# Shaping a minibinder against a CBS domain-containing protein

The starting design is a 71-residue minibinder, built from a helix and four strands, and it has no well-defined position on its target, a CBS domain-containing protein from Neobacillus cucumis. All structures here are computed, and every verdict on binding is a prediction from those models, not a measurement.

Target: MTTVQDIMSKDVKVCTLHEPVTAAAKIMRDINCGSVPVCEDKKVVGMITDRDIVLNCVADEKNCSSIHCHEIMTSEVITCSPETDAHECARMMSENQIRRIPVVQNGELVGMCAIGDLATVDIHINEAGDALSHISQSLQ

Starting design: SLTFDEVVAQVQEIARRAGTMTDEFRDKNGNRVVALWLDLDGEHHLYFFRDDKETGRIEVQVWRHPLRDRQ

The predicted pose of the binder on its target:
């Protein structure tokens, strides 16, 4: 059984409550992701997404360097533990339509499990053409 | 056989028709990967299509989970 601890990233880029939204945006650009945890004293207190920034800052023509992460973040954060089964983590991503899940142990952020980490777990060798044909037939 | 660019194009078309999402990234070895989320036959499916330079093949990985009543 592969756990989240086995595949997760330990060097997690985060922003703090009072950092400007542009700090989160720069992290998103620099590591090519769509979401960044917002932390206070190693605890995950929110998530901020590129959609949050577009909808709540850019669309309102606000100055993103003047708006702080806590002002637009989502406070209900879906997390998992290091002991979580990697298959369960894949299920959580699918059910909640998210690509990155913070890993929390004893109330503290210890890692991040991203969709790319799942791609390294169970390798199943099928021809791409066969898989695509099956998918297309199933959707008809 | 399909090129990887053709695979990506088909994945994107499937996602548009199904109203779902895709993602593209590179794995630790620098191989291109495209991911496809689908709900098929009462299950959540997550496909990874990998352009594996070492094997010269486009390899497929599938995660499958039953749909829950709330979804």
């Amino acid at each position: 059984m592969t756990t989240v601890q086995d595949i997760m990233s330990k060097d997690v880029k985060v922003c703090t409550l009072h950092e400007p939204v542009t700090a989160a945006a720069k992290i998103m650009r620099d590591i090519n992701c769509g979401s960044v945890p917002v932390c206070e004293d190693k605890k995950v207190v929110g998530m901020i997404t590129d959609r949050d920034i577009v909808l709540n800052c850019v669309a309102d023509e606000k100055n993103c360097s003047s708006i702080h992460c806590h002002e637009i973040m989502t406070s209900e954060v879906i997390t998992c533990s290091p002991e979580t089964d990697a298959h369960e983590c894949a299920r959580m991503m699918s059910e909640n339509q998210i690509r990155r899940i913070p890993v929390v142990q004893n109330g503290e952020l210890v890692g991040m499990c991203a969709i790319g980490d799942l791609a390294t777990v169970d390798i199943h060798i099928n021809e791409a053409g066969d898989a695509l044909s099956h998918i297309s037939q199933s959707l008809q | 056989s399909l090129t990887f660019d053709e695979v990506v194009a088909q994945v994107q078309e499937i996602a548009r028709r199904a109203g779902t999402m895709t993602d593209e990234f590179r794995d630790k070895n620098g191989n291109r990967v495209v991911a496809l989320w689908l709900d098929l036959d009462g299950e959540h499916h997550l496909y990874f299509f990998r352009d594996d330079k070492e094997t010269g093949r486009i390899e497929v990985q599938v995660w499958r989970h039953p749909l829950r009543d709330r979804q």

Each mutant is compared with the working design, the best so far. Residues numbered above 71 always belong to the target, and the rest of those named belong to the binder.

## The tail and the sheet face

With arginine 68 changed to tyrosine, the predicted interaction is essentially unaffected. The tyrosine, in the binder's tail, finds no lasting partner, and the starting design stays.

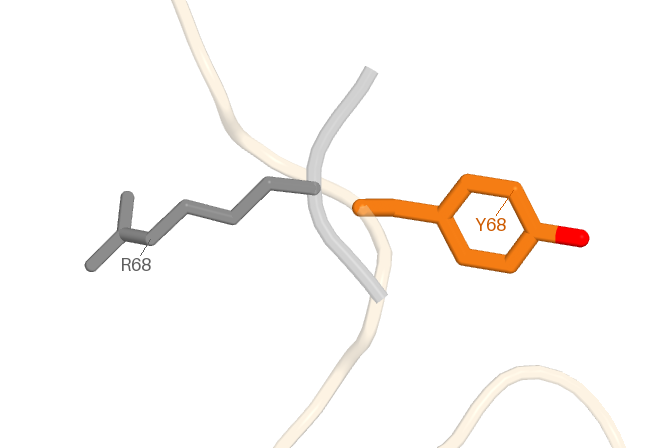
Arginine 68 to tyrosine, with the old binder overlaid on the new pose and no target residue near enough to draw; old side chains are gray, new ones orange and target residues blue. Here and below, any dashes link polar atoms that lie close in one sampled model; only those that persist from model to model count as bonds in the text.

Where alanine 35 becomes phenylalanine and valine 60 becomes threonine, predicted affinity climbs. A pose emerges, with Phe35 on strand 2 lying against the target's Arg99 and Ile115. On strand 4, Thr60 pairs backbone to backbone with Asn126 and hydrogen-bonds to the backbone of Ala128. Added nonpolar surface and strand pairing could both help, and the pair enters the working design.

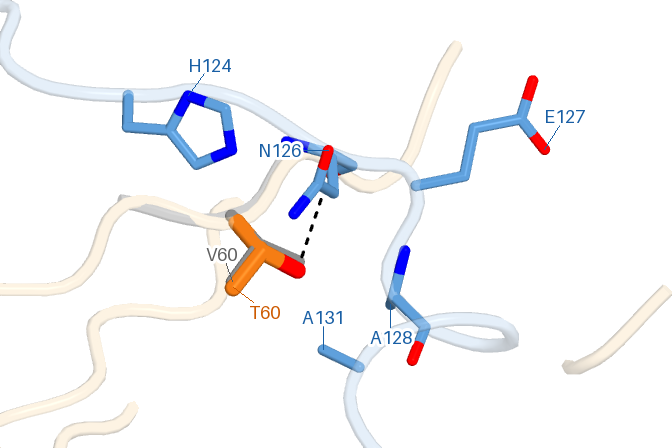
Valine 60 to threonine, with target Asn126, Glu127 and Ala128.

The mutant combining leucine 46 to isoleucine with arginine 68 to tyrosine is predicted to be a worse binder. Leu46, on strand 3, had rested on the target's Ile115, and Arg68 had formed a salt bridge with Glu95. Now the pose itself becomes uncertain, and either replacement could be responsible.

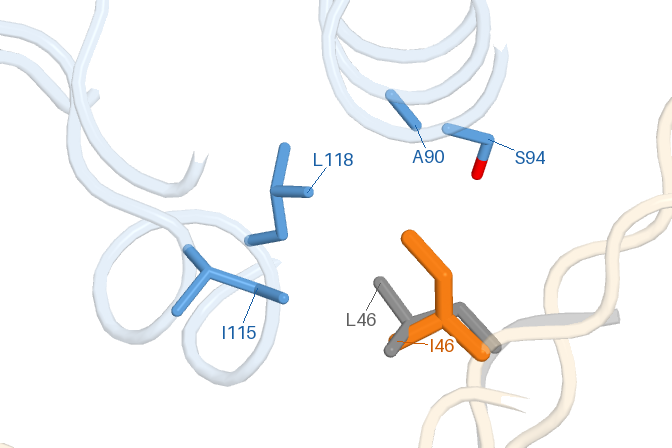
Leucine 46 to isoleucine, with target Ala90, Ser94, Ile115 and Leu118.

## Strand 4 and its neighbours

Changing isoleucine 58 to valine leaves the modelled interaction about the same. Both residues pair with the target's Ala128 through the backbone and press against it, so the extra carbon seems dispensable. The working design keeps isoleucine.

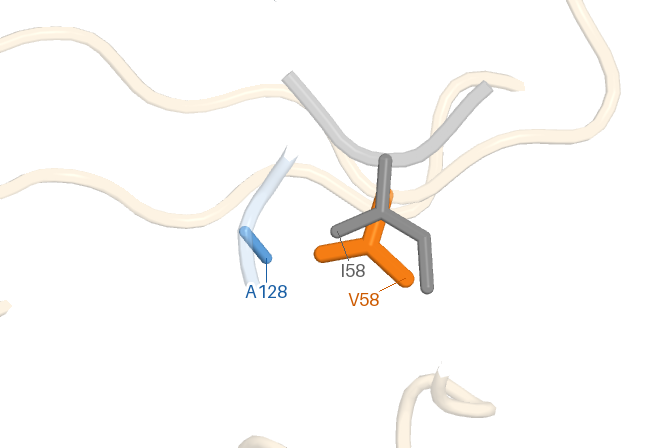
Isoleucine 58 to valine, with target Ala128.

With glutamate 59 to tryptophan and leucine 67 to phenylalanine, expected affinity rises. Trp59 lies on the target's Ile125, as the glutamate did, while neither residue at tail position 67 holds a contact. Arg68 also gains a salt bridge to Glu88. Shedding a negative charge near Glu127 may help, but the replacements are not separated, and both are kept.

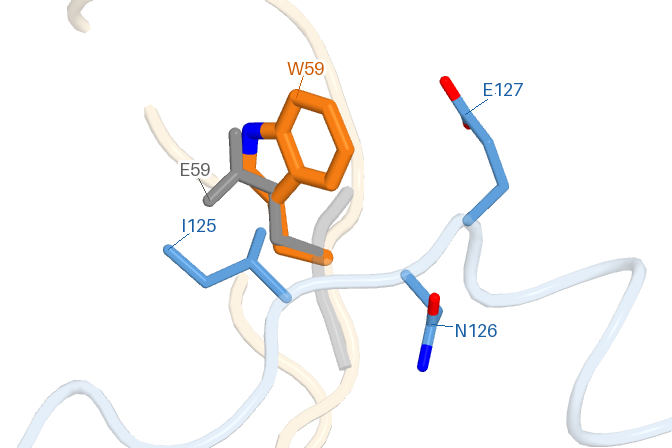
Glutamate 59 to tryptophan, with target Ile125, Asn126 and Glu127.

Isoleucine 58 to valine, now with histidine 65 to threonine, gives a better predicted binder and the new working design. Val58 preserves the Ala128 contacts. Where His65 met the target helix at Ala90 and Arg91, Thr65 meets His87 and Arg91, and nearby Trp63 gains a hydrogen bond to the backbone of Leu118. Since valine alone was neutral, threonine is the likelier contributor.

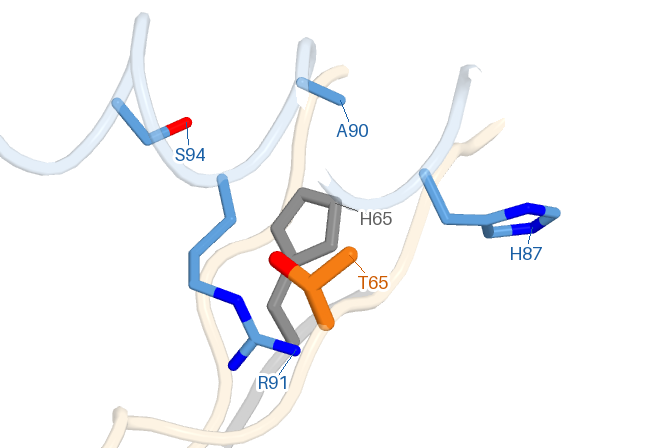
Histidine 65 to threonine, with target His87, Ala90 and Arg91.

Under phenylalanine 25 to asparagine and tryptophan 63 to isoleucine, the computed interaction is strongly disfavoured. On strand 1, Asn25 loses the phenylalanine's contact with target Gly116. Trp63 had filled a largely nonpolar pocket lined by Ala86, His87, Ala90, Leu118, Val121 and Ile123. Isoleucine reaches only His87 and Leu118 and has no ring NH to donate a hydrogen bond. Both losses plausibly count.

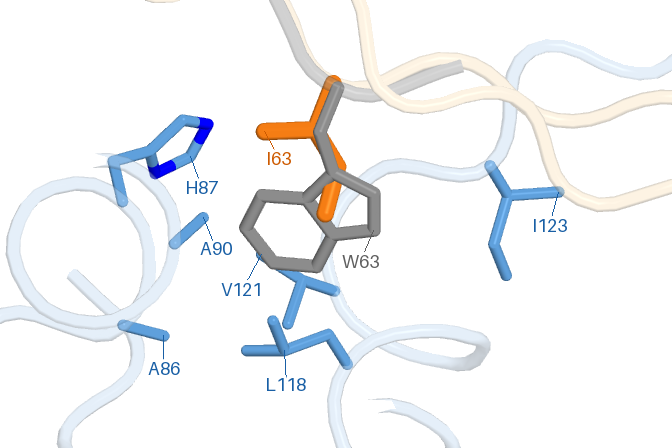
Tryptophan 63 to isoleucine, with target Ala86, His87, Ala90, Leu118, Val121 and Ile123.

## Strand 3 and the target helices

Where histidine 44 becomes tyrosine and valine 58 returns to isoleucine, predicted affinity slips. Tyr44 adds the target's Arg91 to the histidine's contacts with Ser94 and Glu95, and position 58 keeps its partners. Arg68 no longer lies against Glu95, so the larger ring may disturb the tail, though the contacts give no clear cause.

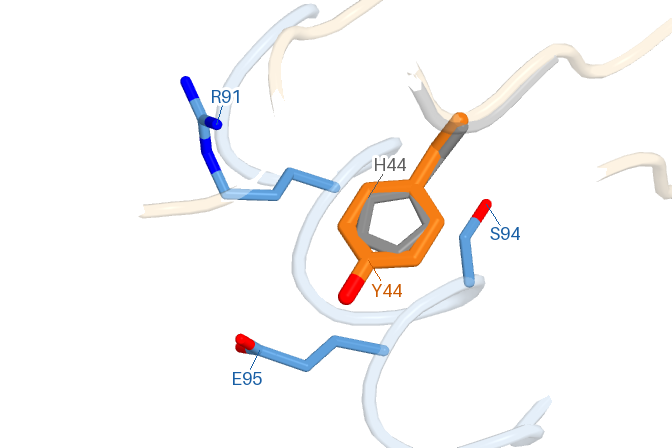
Histidine 44 to tyrosine, with target Arg91, Ser94 and Glu95.

Phenylalanine 48 to methionine makes a weaker binder in the model. The ring had covered the target's Ile115, Leu118 and Ala119. Methionine misses Ile115, and the binder's Phe35, Trp37 and Trp63 each lose a contact. A broad, rigid ring seems to organise this nonpolar patch better than a flexible chain.

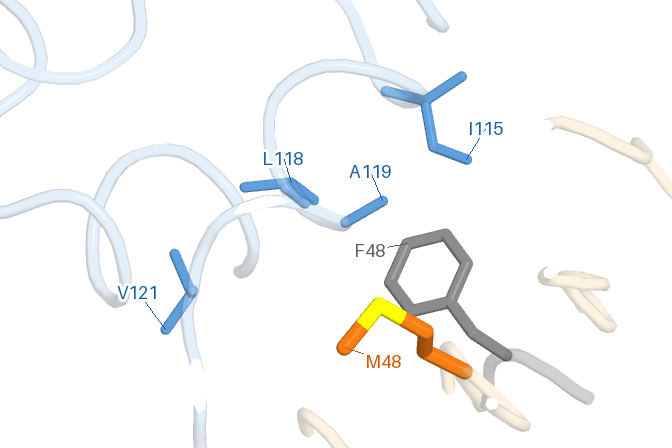
Phenylalanine 48 to methionine, with target Ile115, Leu118 and Ala119.

## The charged end of the interface

With proline 66 and arginine 68 both changed to leucine, the predicted interaction is heavily disfavoured. The backbone hydrogen bond from Pro66 to target Arg91 disappears, as do the salt bridges from Arg68 to Glu88 and Glu95. Leu68 only grazes Arg91, and a nonpolar side chain is probably a poor match for this charged surface.

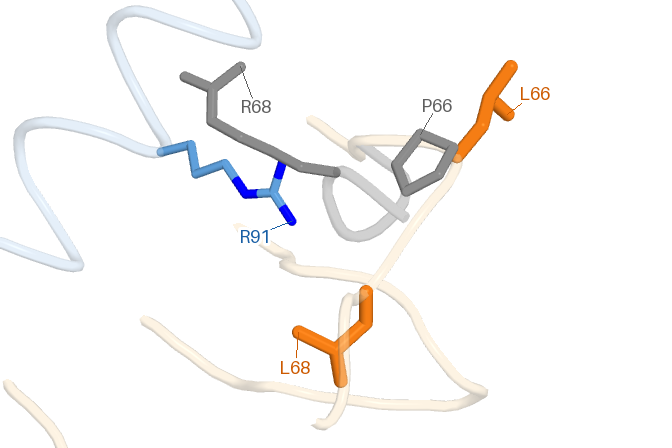
Proline 66 and arginine 68 to leucine, with the old binder overlaid on the new pose, beside target Arg91.

Pairing leucine 38 to glutamine with arginine 68 to glutamate sends expected affinity sharply down. On strand 2, Gln38 keeps the target's Ile135 but loses Leu139. Glu68 holds no contact, presumably because the glutamates that attracted arginine repel it. The polar residue on a nonpolar patch may add to the cost.

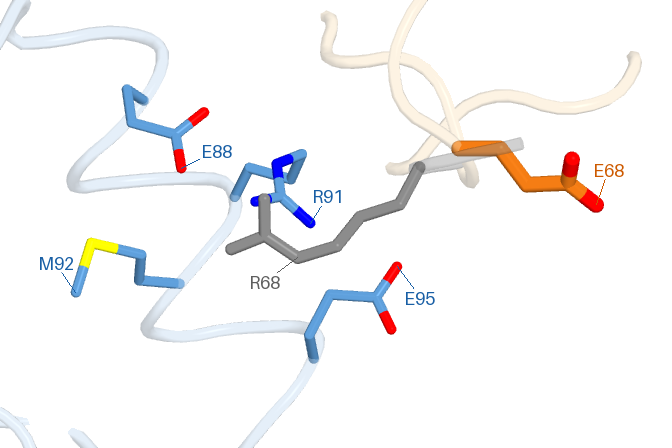
Arginine 68 to glutamate, with target Glu88, Arg91 and Glu95.

## The central aromatics and the flanks

The mutant with tryptophan 37 to tyrosine and phenylalanine 48 to tryptophan is predicted to bind far worse. On strand 2, Trp37 had lain against the target's Met93, Gln97, Ile98 and Ile115. Tyrosine covers similar ground and hydrogen-bonds to the Ile98 backbone, while Trp48 adds a bond to the Ile115 backbone. However, the binder's Arg50 and Trp63 lose their bonds to Ala119 and Leu118, suggesting that the new rings unsettle the surrounding fit.

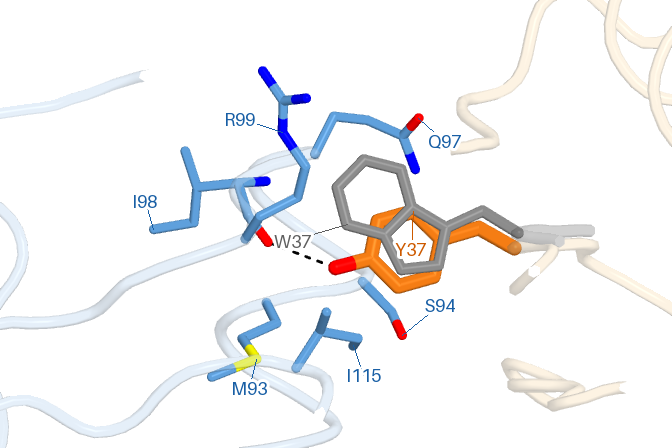
Tryptophan 37 to tyrosine, with target Met93, Ser94, Gln97, Ile98 and Ile115.

Under arginine 17 to glutamate and arginine 57 to methionine, the modelled interaction is much less favourable. Position 17, in the binder's helix, has no stable partner either way. On strand 4, Met57 still touches target Glu127 but cannot replace the arginine's salt bridge. That is the most visible explanation, although the shift in overall charge may matter too.

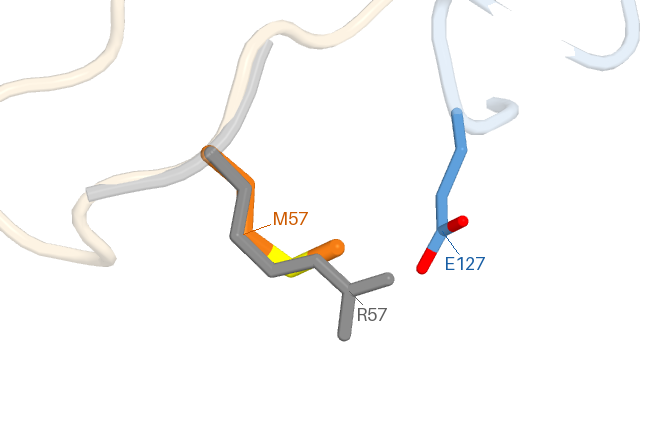
Arginine 57 to methionine, with target Glu127.

Where leucine 38 becomes methionine and valine 58 becomes isoleucine, computed affinity falls. Met38 retains the target's Ile135 and Leu139, but Ile58 loses its backbone bond to Ala128. Isoleucine kept that bond in earlier designs, so it cannot simply be incompatible with the pairing.

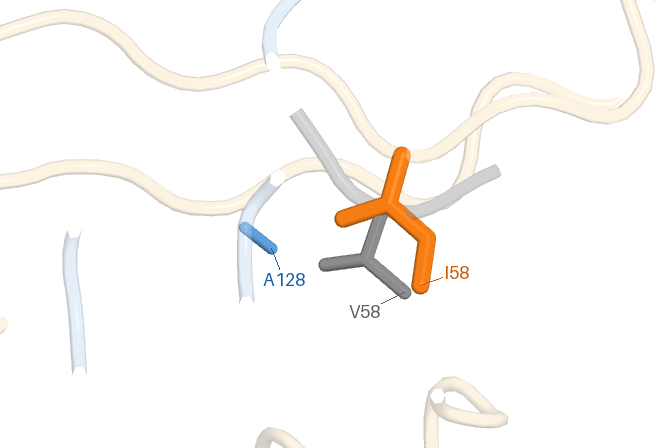
Valine 58 to isoleucine, with target Ala128.

Isoleucine 14 to leucine yields a poorer predicted binder. Both side chains reach from the binder's helix to the target's Ile135, and the contacts do not explain the difference.

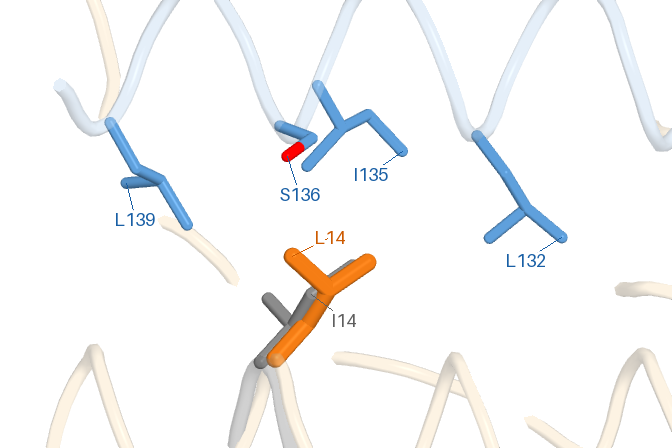
Isoleucine 14 to leucine, with target Leu132, Ile135 and Leu139.

With tryptophan 37 changed to phenylalanine, the predicted interaction is favoured, and the replacement is kept. The smaller ring retains the target's Met93, Gln97 and Ile115 and trades Ile98 for Ser94. The binder's Thr20 and Met21 gain hydrogen bonds to Gln97, perhaps because their loop can settle closer. Met21 also made that bond in the Tyr37 double mutant, so it is no guarantee of improvement.

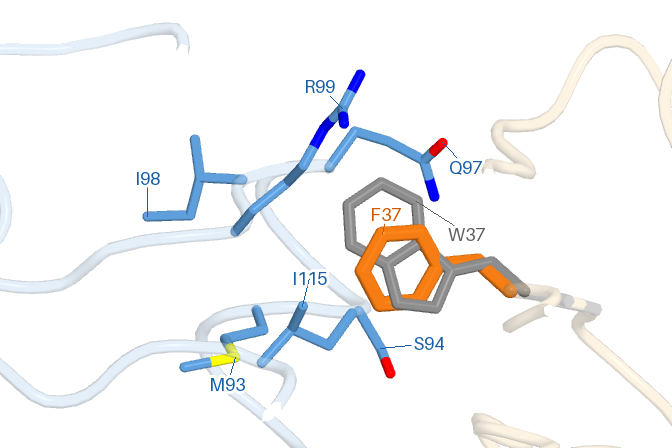
Tryptophan 37 to phenylalanine, with target Met93, Ser94, Gln97 and Ile115.

Where phenylalanine 37 becomes serine and leucine 40 becomes isoleucine, expected affinity drops steeply. Ser37 hydrogen-bonds to target Gln97 but gives up all the ring's packing, and Ile40, further along strand 2, keeps Ser138 but loses Leu139. One polar contact probably cannot repay so much lost nonpolar surface.

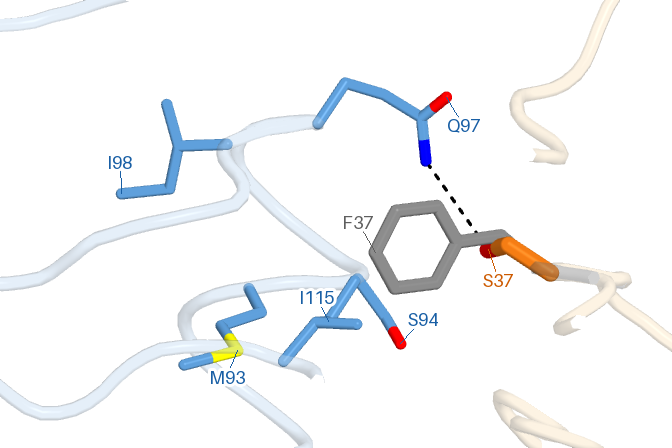
Phenylalanine 37 to serine, with target Met93, Ser94, Gln97 and Ile115.

## What the target asks of a binder

The best design overall carries the replacements Phe35, Phe37, Val58, Trp59, Thr60, Thr65 and Phe67. It has a confidently modelled interface and is predicted to bind far better than the start.

Final design: SLTFDEVVAQVQEIARRAGTMTDEFRDKNGNRVVFLFLDLDGEHHLYFFRDDKETGRVWTQVWRTPFRDRQ

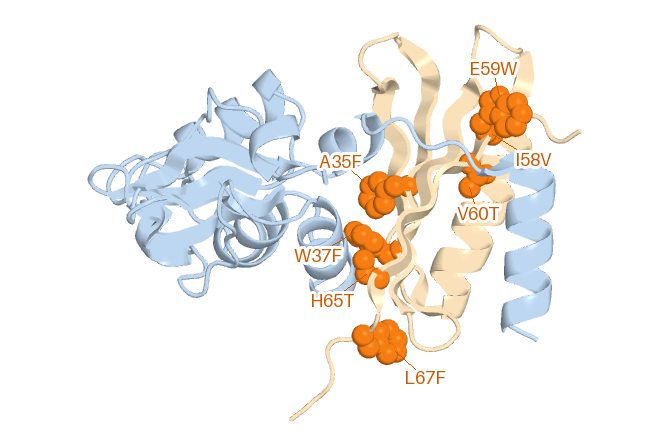
The final complex, with the target pale blue, the binder pale orange and side chains that differ from the start as orange spheres.

The predictions favour an aromatic sheet face, with binder Phe35, Phe37 and Phe48 around the target's Ile115 and Trp63 in the pocket beside Leu118. Single replacements support phenylalanine over tryptophan at 37 and over methionine at 48, and isoleucine over leucine at 14. Binder positions 58 and 60 pair with the target backbone at Ala128 and Asn126, while Ile14, Leu38 and Leu40 cover the helix bearing Ile135 and Leu139.

At the edges, the models favour arginines at binder positions 57 and 68, facing the target's Glu127 and Glu95, and a compact threonine at 65, though this evidence comes from paired replacements. They argue against removing those charges, putting small or polar residues in place of the central rings, or assuming that a larger side chain or an extra hydrogen bond makes a better fit.